How can a nanobody grip a helical surface that is covered in charge? The target is a hemerythrin-like domain-containing protein from Myxococcota, and the site mixes acidic and basic side chains with a scattering of nonpolar ones. A binder must cover the nonpolar surface while making up for the water it strips from polar groups. All structures here are computed, so read every effect on binding as a prediction, not a measurement.

Target sequence: MSRPEALALQRTLTRSYPDEVSVIQTYREQHRKALEIAERLVAASDAAEDAKATRRTLSELAGALRVHLAMEDRSLYPALAKHTDATIRGTATRFQKEMGGLSDALQDYSQRWTSTAIAGDWAGFRSETRAIVRALDERIRREERELYPLL

Starting nanobody: QVQLVESGGGLVQAGASLRLSCAASGSISINKIFLMGWYRQAPGKQRELVAAIYDGFEAANYADSVKGRFTISRDRAKNMVYLQMNSLKPEDTAVYYCNFRFYKSGKTEESWGQGTQVTVSS

Residues are numbered sequentially along each chain, without an antibody numbering scheme. Each step mutates the best design so far and is compared with it.

What happens when the binder's Tyr54, in CDR2, is mutated to Ser? The tyrosine rests against the target's Ala105, Ala131, Ile132 and Ala135. Predicted affinity is much lower, and the starting design stays. The variant has no reliable modeled placement, so its contacts are unknown. Small alanines leave room for a ring to settle between helices, and serine is probably too short and polar to cover that patch.

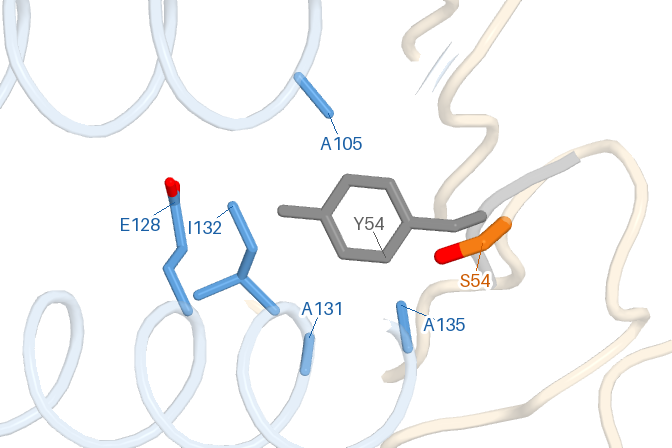
Tyr54 to Ser, overlaid on the earlier pose near the target's Ala105, Ala131, Ile132 and Ala135, with the old side chain gray, the new one orange and target residues blue. Here and below, any dashes link polar atoms that lie close in one sampled model; the discussion ignores those that don't recur across predictions.

How does the design respond to Ala60 to Glu? This CDR2 alanine hydrogen-bonds through its backbone to the target's Arg134. The calculation strongly disfavors the mutation, and no dependable complex emerges. Glutamate might seem a natural partner for arginine, but a backbone contact says little about where a side chain points. The larger group may simply not fit.

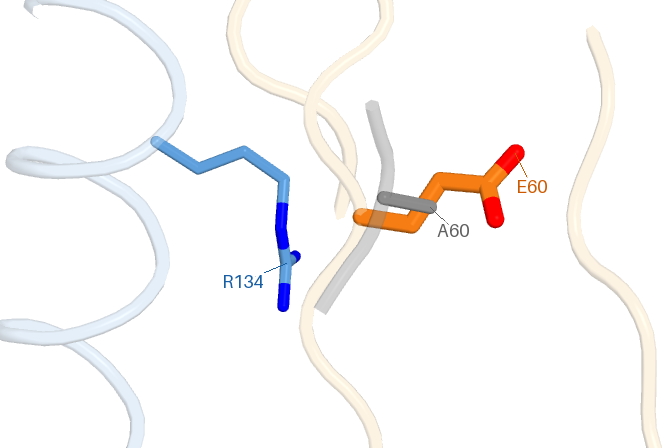
Ala60 to Glu beside the target's Arg134.

What is the combined effect of Asp55 to Asn, Arg101 to Tyr and Tyr103 to Arg? In CDR2, Asp55 only grazes the target's Glu98. In CDR3, Arg101 forms salt bridges with the target's Asp108 and Glu128 while lying against the like-charged Arg112, and Tyr103 rests on the target's Asp104. Together the mutations give much lower predicted affinity, with no trustworthy binding geometry. Losing the salt bridges is a plausible cause, though this step cannot separate the mutations.

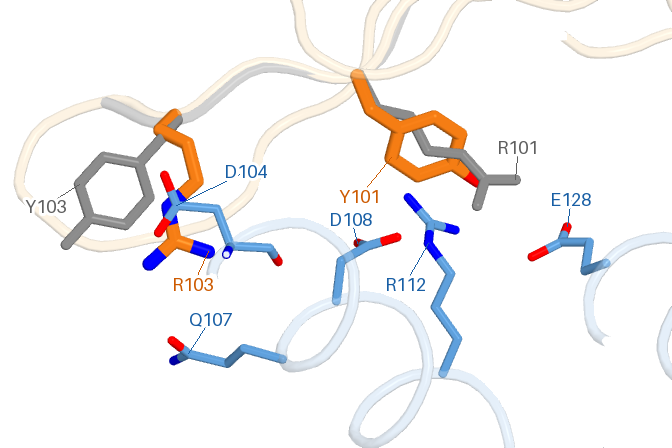
Arg101 to Tyr and Tyr103 to Arg, overlaid on the earlier pose with the target's Asp104, Gln107, Asp108, Arg112 and Glu128.

What does Arg101 to His do on its own? The binder's arginine sits between the target's Asp108 and Glu128, close to Arg112. Predicted affinity is lower, and the variant's position on the target is uncertain. Histidine is shorter and mostly uncharged at neutral pH, so it probably cannot serve both carboxylates.

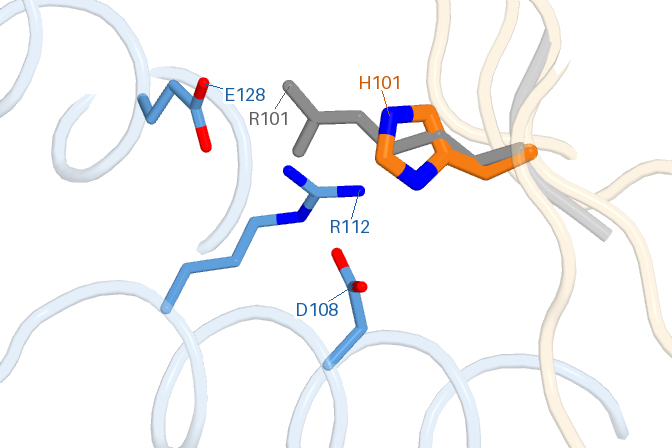
Arg101 to His, overlaid on the earlier pose near the target's Asp108, Arg112 and Glu128.

And what about Arg101 to Tyr alone? The same contacts with the target's Asp108, Glu128 and Arg112 are involved. This mutation is strongly disfavored by the calculation, again without a reliable complex. Tyrosine has reach and can donate a hydrogen bond, but like histidine it lacks a dependable positive charge. Pairing with the acids seems to outweigh any repulsion from Arg112. This mutation could by itself account for the earlier combination's result, which therefore says little about its companions.

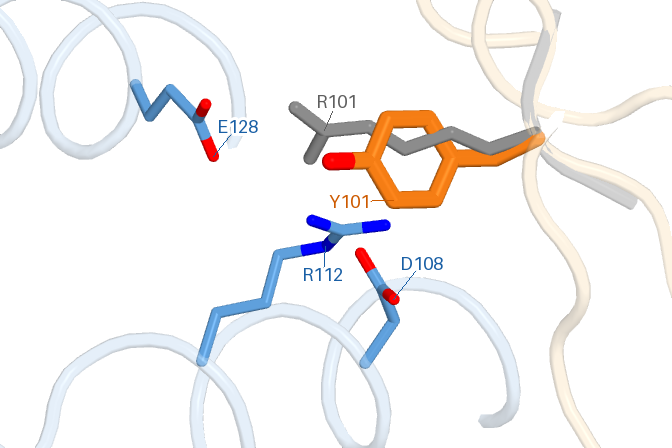
Arg101 to Tyr, overlaid on the earlier pose near the target's Asp108, Arg112 and Glu128.

What follows from combining Asp55 to Asn, Phe57 to Tyr and Thr108 to Ser? The binder's Asp55 lies at the fringe, by the target's Glu98. Phe57, in CDR2, leans on the target's Met99, Ala135, Glu138 and Arg139, while Thr108, in CDR3, touches and hydrogen-bonds to the target's Asp108. Predicted affinity is much higher, and all three mutations are carried forward.

Tyr57 keeps the ring's contacts, reaches the target's Leu102 and adds a hydrogen bond to the backbone of Met99. Ser108 preserves the bond to Asp108, and Asn55 still only brushes Glu98. Elsewhere, the binder's Ala59 gains contact with the target's Arg134, and its Asn61 engages the target's Ser127 more fully as its Leu49 lets go. The new hydroxyl and the removal of an acid near Glu98 may both help, but no mutation can be credited individually.

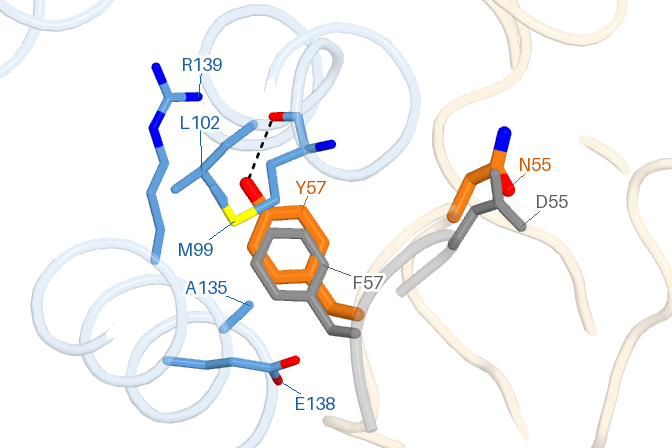
Phe57 to Tyr and Asp55 to Asn, with the target's Met99, Leu102, Ala135, Glu138 and Arg139.

How do Tyr57 to Phe, Glu58 to Tyr and Tyr103 to Thr act together? The binder's Tyr57 holds the contacts just described, and its Glu58 makes a backbone hydrogen bond to the target's Glu138 despite their like charges. Tyr103 now touches the target's Asp104 and Gln107 and hydrogen-bonds to Gln111. The calculation disfavors the set, which is dropped.

Phe57 loses the Met99 bond and merely skims the target's Glu98, Glu138 and Arg142. Tyr58 lies against Glu138 without the backbone bond, and Thr103 hydrogen-bonds to Asp104 but gives up the glutamines. The binder's Asp64 gains a salt bridge to the target's Arg130, while Asn61 loosens on Ser127. The lost contacts probably outweigh these gains and the relief of charge repulsion.

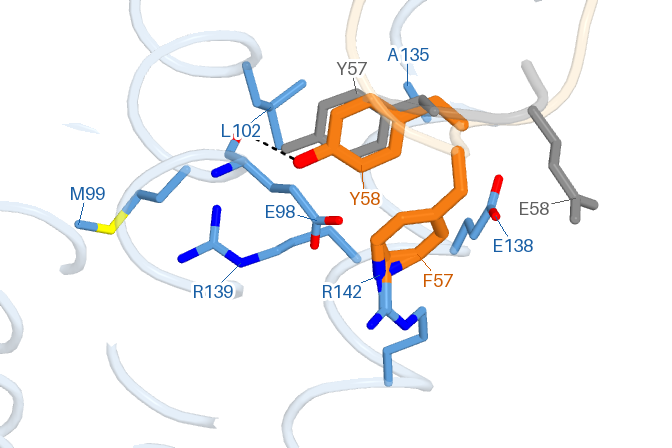
Tyr57 to Phe and Glu58 to Tyr, with the target's Glu98, Met99, Leu102, Ala135, Glu138, Arg139 and Arg142.

What comes of Tyr54 to Trp? The binder's ring still covers the target's Ala105, Ala131, Ile132 and Ala135. Predicted affinity is far lower, and the modeling yields no convincing complex. Tryptophan is aromatic too, but its broader double ring may not fit. Taken with serine, this suggests a patch that selects for a particular size and shape.

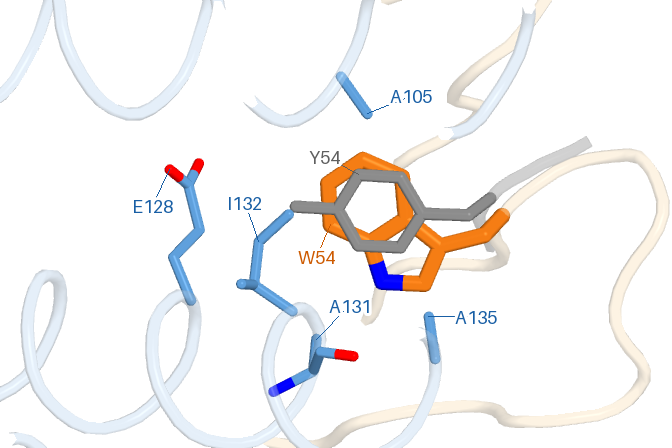
Tyr54 to Trp among the target's Ala105, Glu128, Ala131, Ile132 and Ala135.

Where do Gly56 to Ser, Tyr57 to Trp and Tyr103 to Arg lead? The binder's Gly56, in CDR2, lightly brushes the target's Glu98, Met99, Glu138 and Arg142. Tyr57 bonds to the Met99 backbone amid its other contacts, and Tyr103 meets Asp104, Gln107 and Gln111. The combination is heavily disfavored by the calculation and cannot be placed reliably. Serine could restrict a turn that glycine allows, tryptophan lacks the hydroxyl, and arginine replaces a flat ring with a flexible chain. Any of these might be responsible.

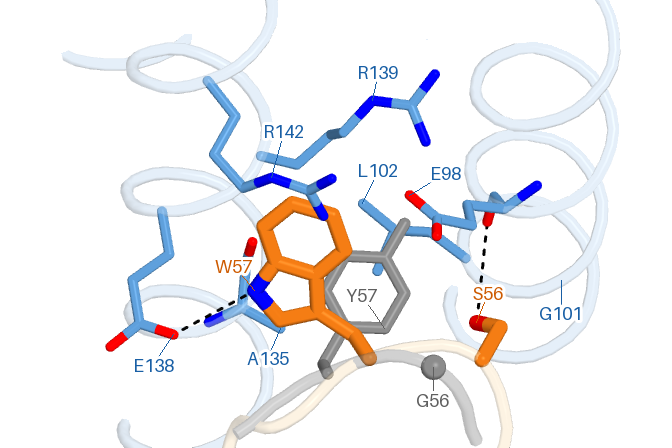
Tyr57 to Trp and Gly56 to Ser, near the target's Glu98, Leu102, Ala135, Glu138, Arg139 and Arg142.

What is the effect of Tyr54 to Arg? The binder's tyrosine sits on the target's Ile132 and the surrounding alanines. Much lower predicted affinity results, with no settled binding arrangement. Arginine is long, but it probably matches the ring's shape poorly and would bring a charge onto a nonpolar patch.

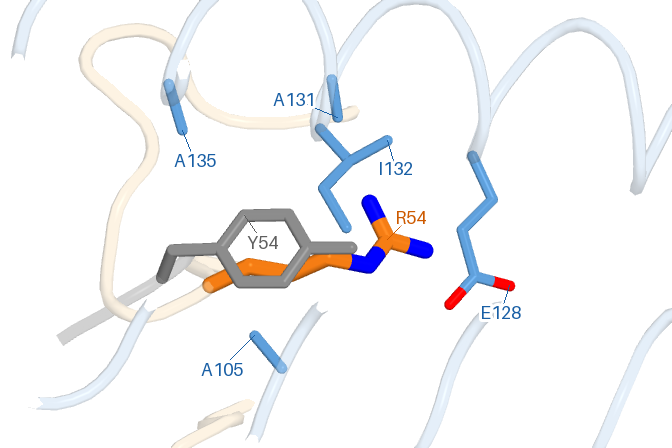
Tyr54 to Arg, overlaid on the earlier pose with the target's Ala105, Glu128, Ala131, Ile132 and Ala135.

How does the design fare with Phe102 to Leu? This CDR3 residue of the binder has no lasting contact with the target. The mutation is favored by the calculation and joins the best design so far. Leucine makes no lasting contact either, although the binder's Phe34 now reaches the target's Gly101. The contacts do not really explain the gain, which might come from a shift in how the loops sit.

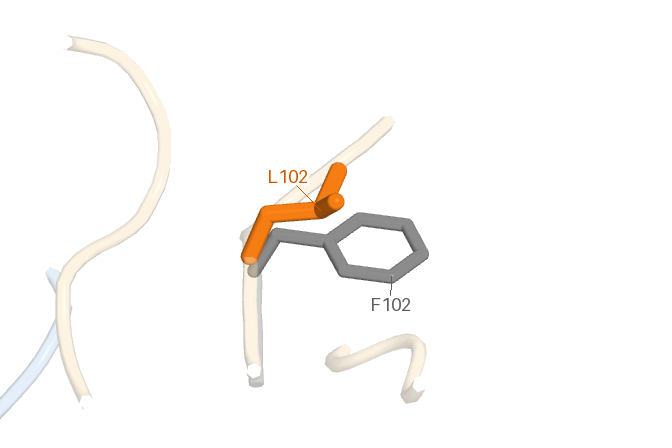
Phe102 to Leu, with no target residue near enough to be drawn.

What does Phe34 to Met bring about? In CDR1, the phenylalanine lies across the target's Gly101, Asp104, Ala105 and Asp108. Predicted affinity is higher, so the methionine is kept. It retains Asp104, Ala105 and Asp108 but leaves Gly101.

The rest of the interface adjusts. The binder's Ala59 trades the target's Ala135 for Glu138, and Asn61 gains contact with Arg130 and a hydrogen bond to the Ser127 backbone. Tyr57 slips off the target's Leu102, and Glu58 eases away from Glu138. A flexible nonpolar chain may follow this helix better than a rigid ring, though the mixed changes leave the reason uncertain.

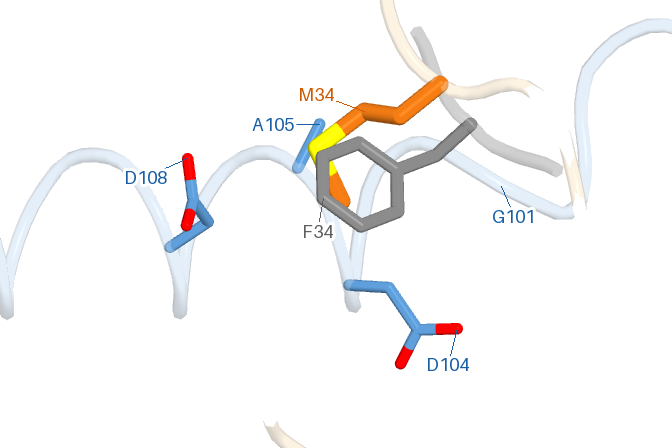
Phe34 to Met against the target's Gly101, Asp104, Ala105 and Asp108.

What happens with the binder's Ser108 to Asp? The serine now hydrogen-bonds to the target's Asp108 and Arg112. The calculation strongly disfavors the change, and serine stays. The new aspartate forms a salt bridge with Arg112, and the binder's Tyr103 gains a hydrogen bond to the target's Gly101 backbone, but the added charge sits close to the target's Asp108. That repulsion probably dominates. A hydroxyl can both donate and accept hydrogen bonds, which suits a position between opposite charges.

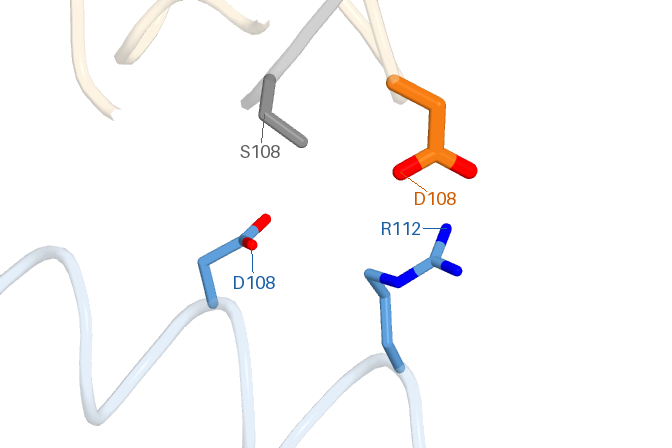
The binder's Ser108 to Asp beside the target's Asp108 and Arg112.

How does Ala60 to Tyr play out? By now the binder's alanine has only glancing contact with the target's Arg134. Predicted affinity is much lower, and no credible complex is found. So faint a contact does not explain the loss. Since acidic glutamate and neutral tyrosine are both disfavored, added bulk may be disturbing the local shape of CDR2.

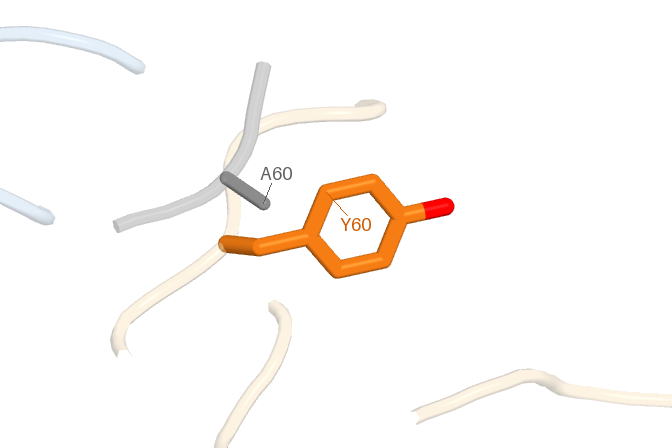
Ala60 to Tyr, with no target residue close enough to appear.

What results from Tyr54 to Glu, Asn55 to Val and Ala59 to Phe? Within CDR2, Tyr54 covers the target's alanine-rich patch and Asn55 grazes Glu98. Ala59 nestles against the target's Arg134 and Glu138, bonding to the latter through its backbone. The set is strongly disfavored by the calculation, leaving its placement unresolved. An acid on the nonpolar patch would fit the earlier pattern at position 54, but valine could also strain the loop, and phenylalanine could crowd the helix.

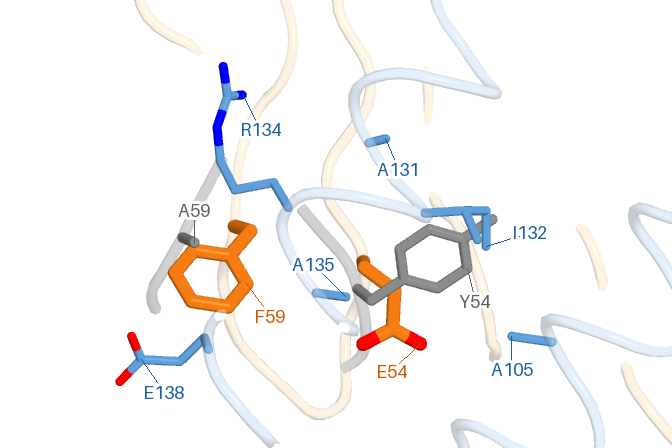
Tyr54 to Glu and Ala59 to Phe, with the target's Ala105, Ala131, Ile132, Arg134, Ala135 and Glu138.

What does the calculation make of Tyr54 to Gly? The binder's ring remains in contact with the target's Ala105, Ala131, Ile132 and Ala135. The variant has far lower predicted affinity and no dependable geometry. Removing the side chain presumably leaves the patch uncovered, as serine would, and may also loosen the loop.

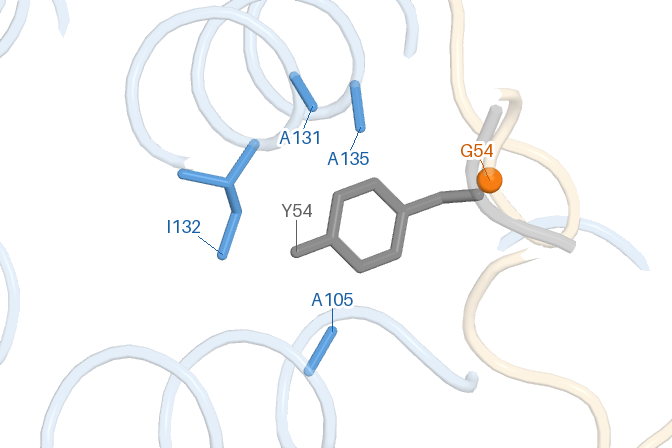
Tyr54 to Gly, overlaid on the earlier pose by the target's Ala105, Ala131, Ile132 and Ala135.

What is the joint effect of Tyr54 to Phe, Tyr57 to Phe and Tyr103 to Lys? The binder's Tyr54 sits on its usual patch, and Tyr103 touches the target's Asp104. Tyr57 contacts the target's Met99, Ala135, Glu138 and Arg139 and bonds to the Met99 backbone. Predicted affinity is much lower, and the complex is too uncertain to read contacts from. Phenylalanine cannot make that backbone bond, which may contribute. Because the mutations come together, the value of the Tyr54 hydroxyl remains unknown.

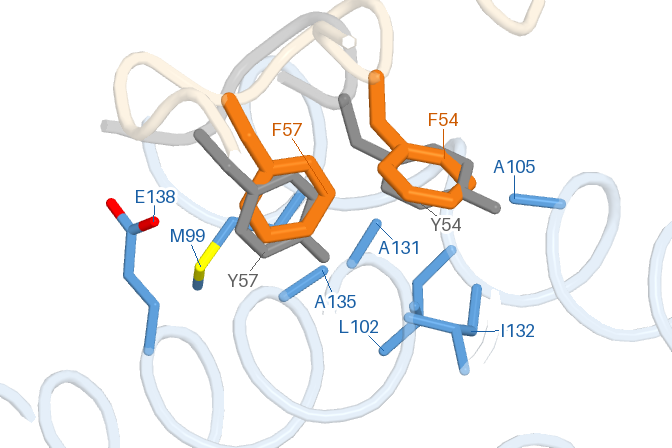
Tyr57 to Phe and Tyr54 to Phe, near the target's Met99, Leu102, Ala105, Ala131, Ile132, Ala135 and Glu138.

The best design overall carries Phe34 to Met, Asp55 to Asn, Phe57 to Tyr, Phe102 to Leu and Thr108 to Ser. Its predicted affinity is much higher than that of the starting nanobody, and its interface is modeled with confidence.

Final nanobody: QVQLVESGGGLVQAGASLRLSCAASGSISINKIMLMGWYRQAPGKQRELVAAIYNGYEAANYADSVKGRFTISRDRAKNMVYLQMNSLKPEDTAVYYCNFRLYKSGKSEESWGQGTQVTVSS

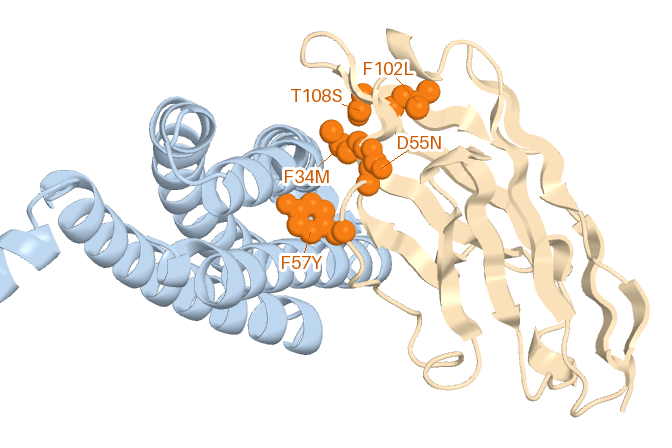
The final complex, with the target pale blue, the binder pale orange and the side chains that differ from the start as orange spheres.

For this target, the predictions favor a binder with tyrosine at 54 over the target's Ala105, Ala131, Ile132 and Ala135, and arginine at 101 between the target's Asp108 and Glu128. They favor flexible, nonpolar methionine at binder position 34, alanine at 60 and, away from the contact surface, leucine at 102. Tyrosine at 57, bonded to the target's Met99 backbone, and serine at 108, between the target's Asp108 and Arg112, also belong to the favored design, although they arrived together with Asn55. Tyr103, on the target's Asp104, was only ever replaced in combinations, all disfavored.

Around this core, the modeled binder's Glu58 and Ala59 make backbone bonds to the target's Glu138, and Asn61 bonds to Ser127. Its Asp64 pairs with the target's Arg126 and Arg130, and its Glu110 with Arg112. The predictions argue against a tiny, oversized or charged side chain at binder position 54, loss of the positive charge at 101, added bulk at 60, and an acid at 108, where the target presents both charges side by side.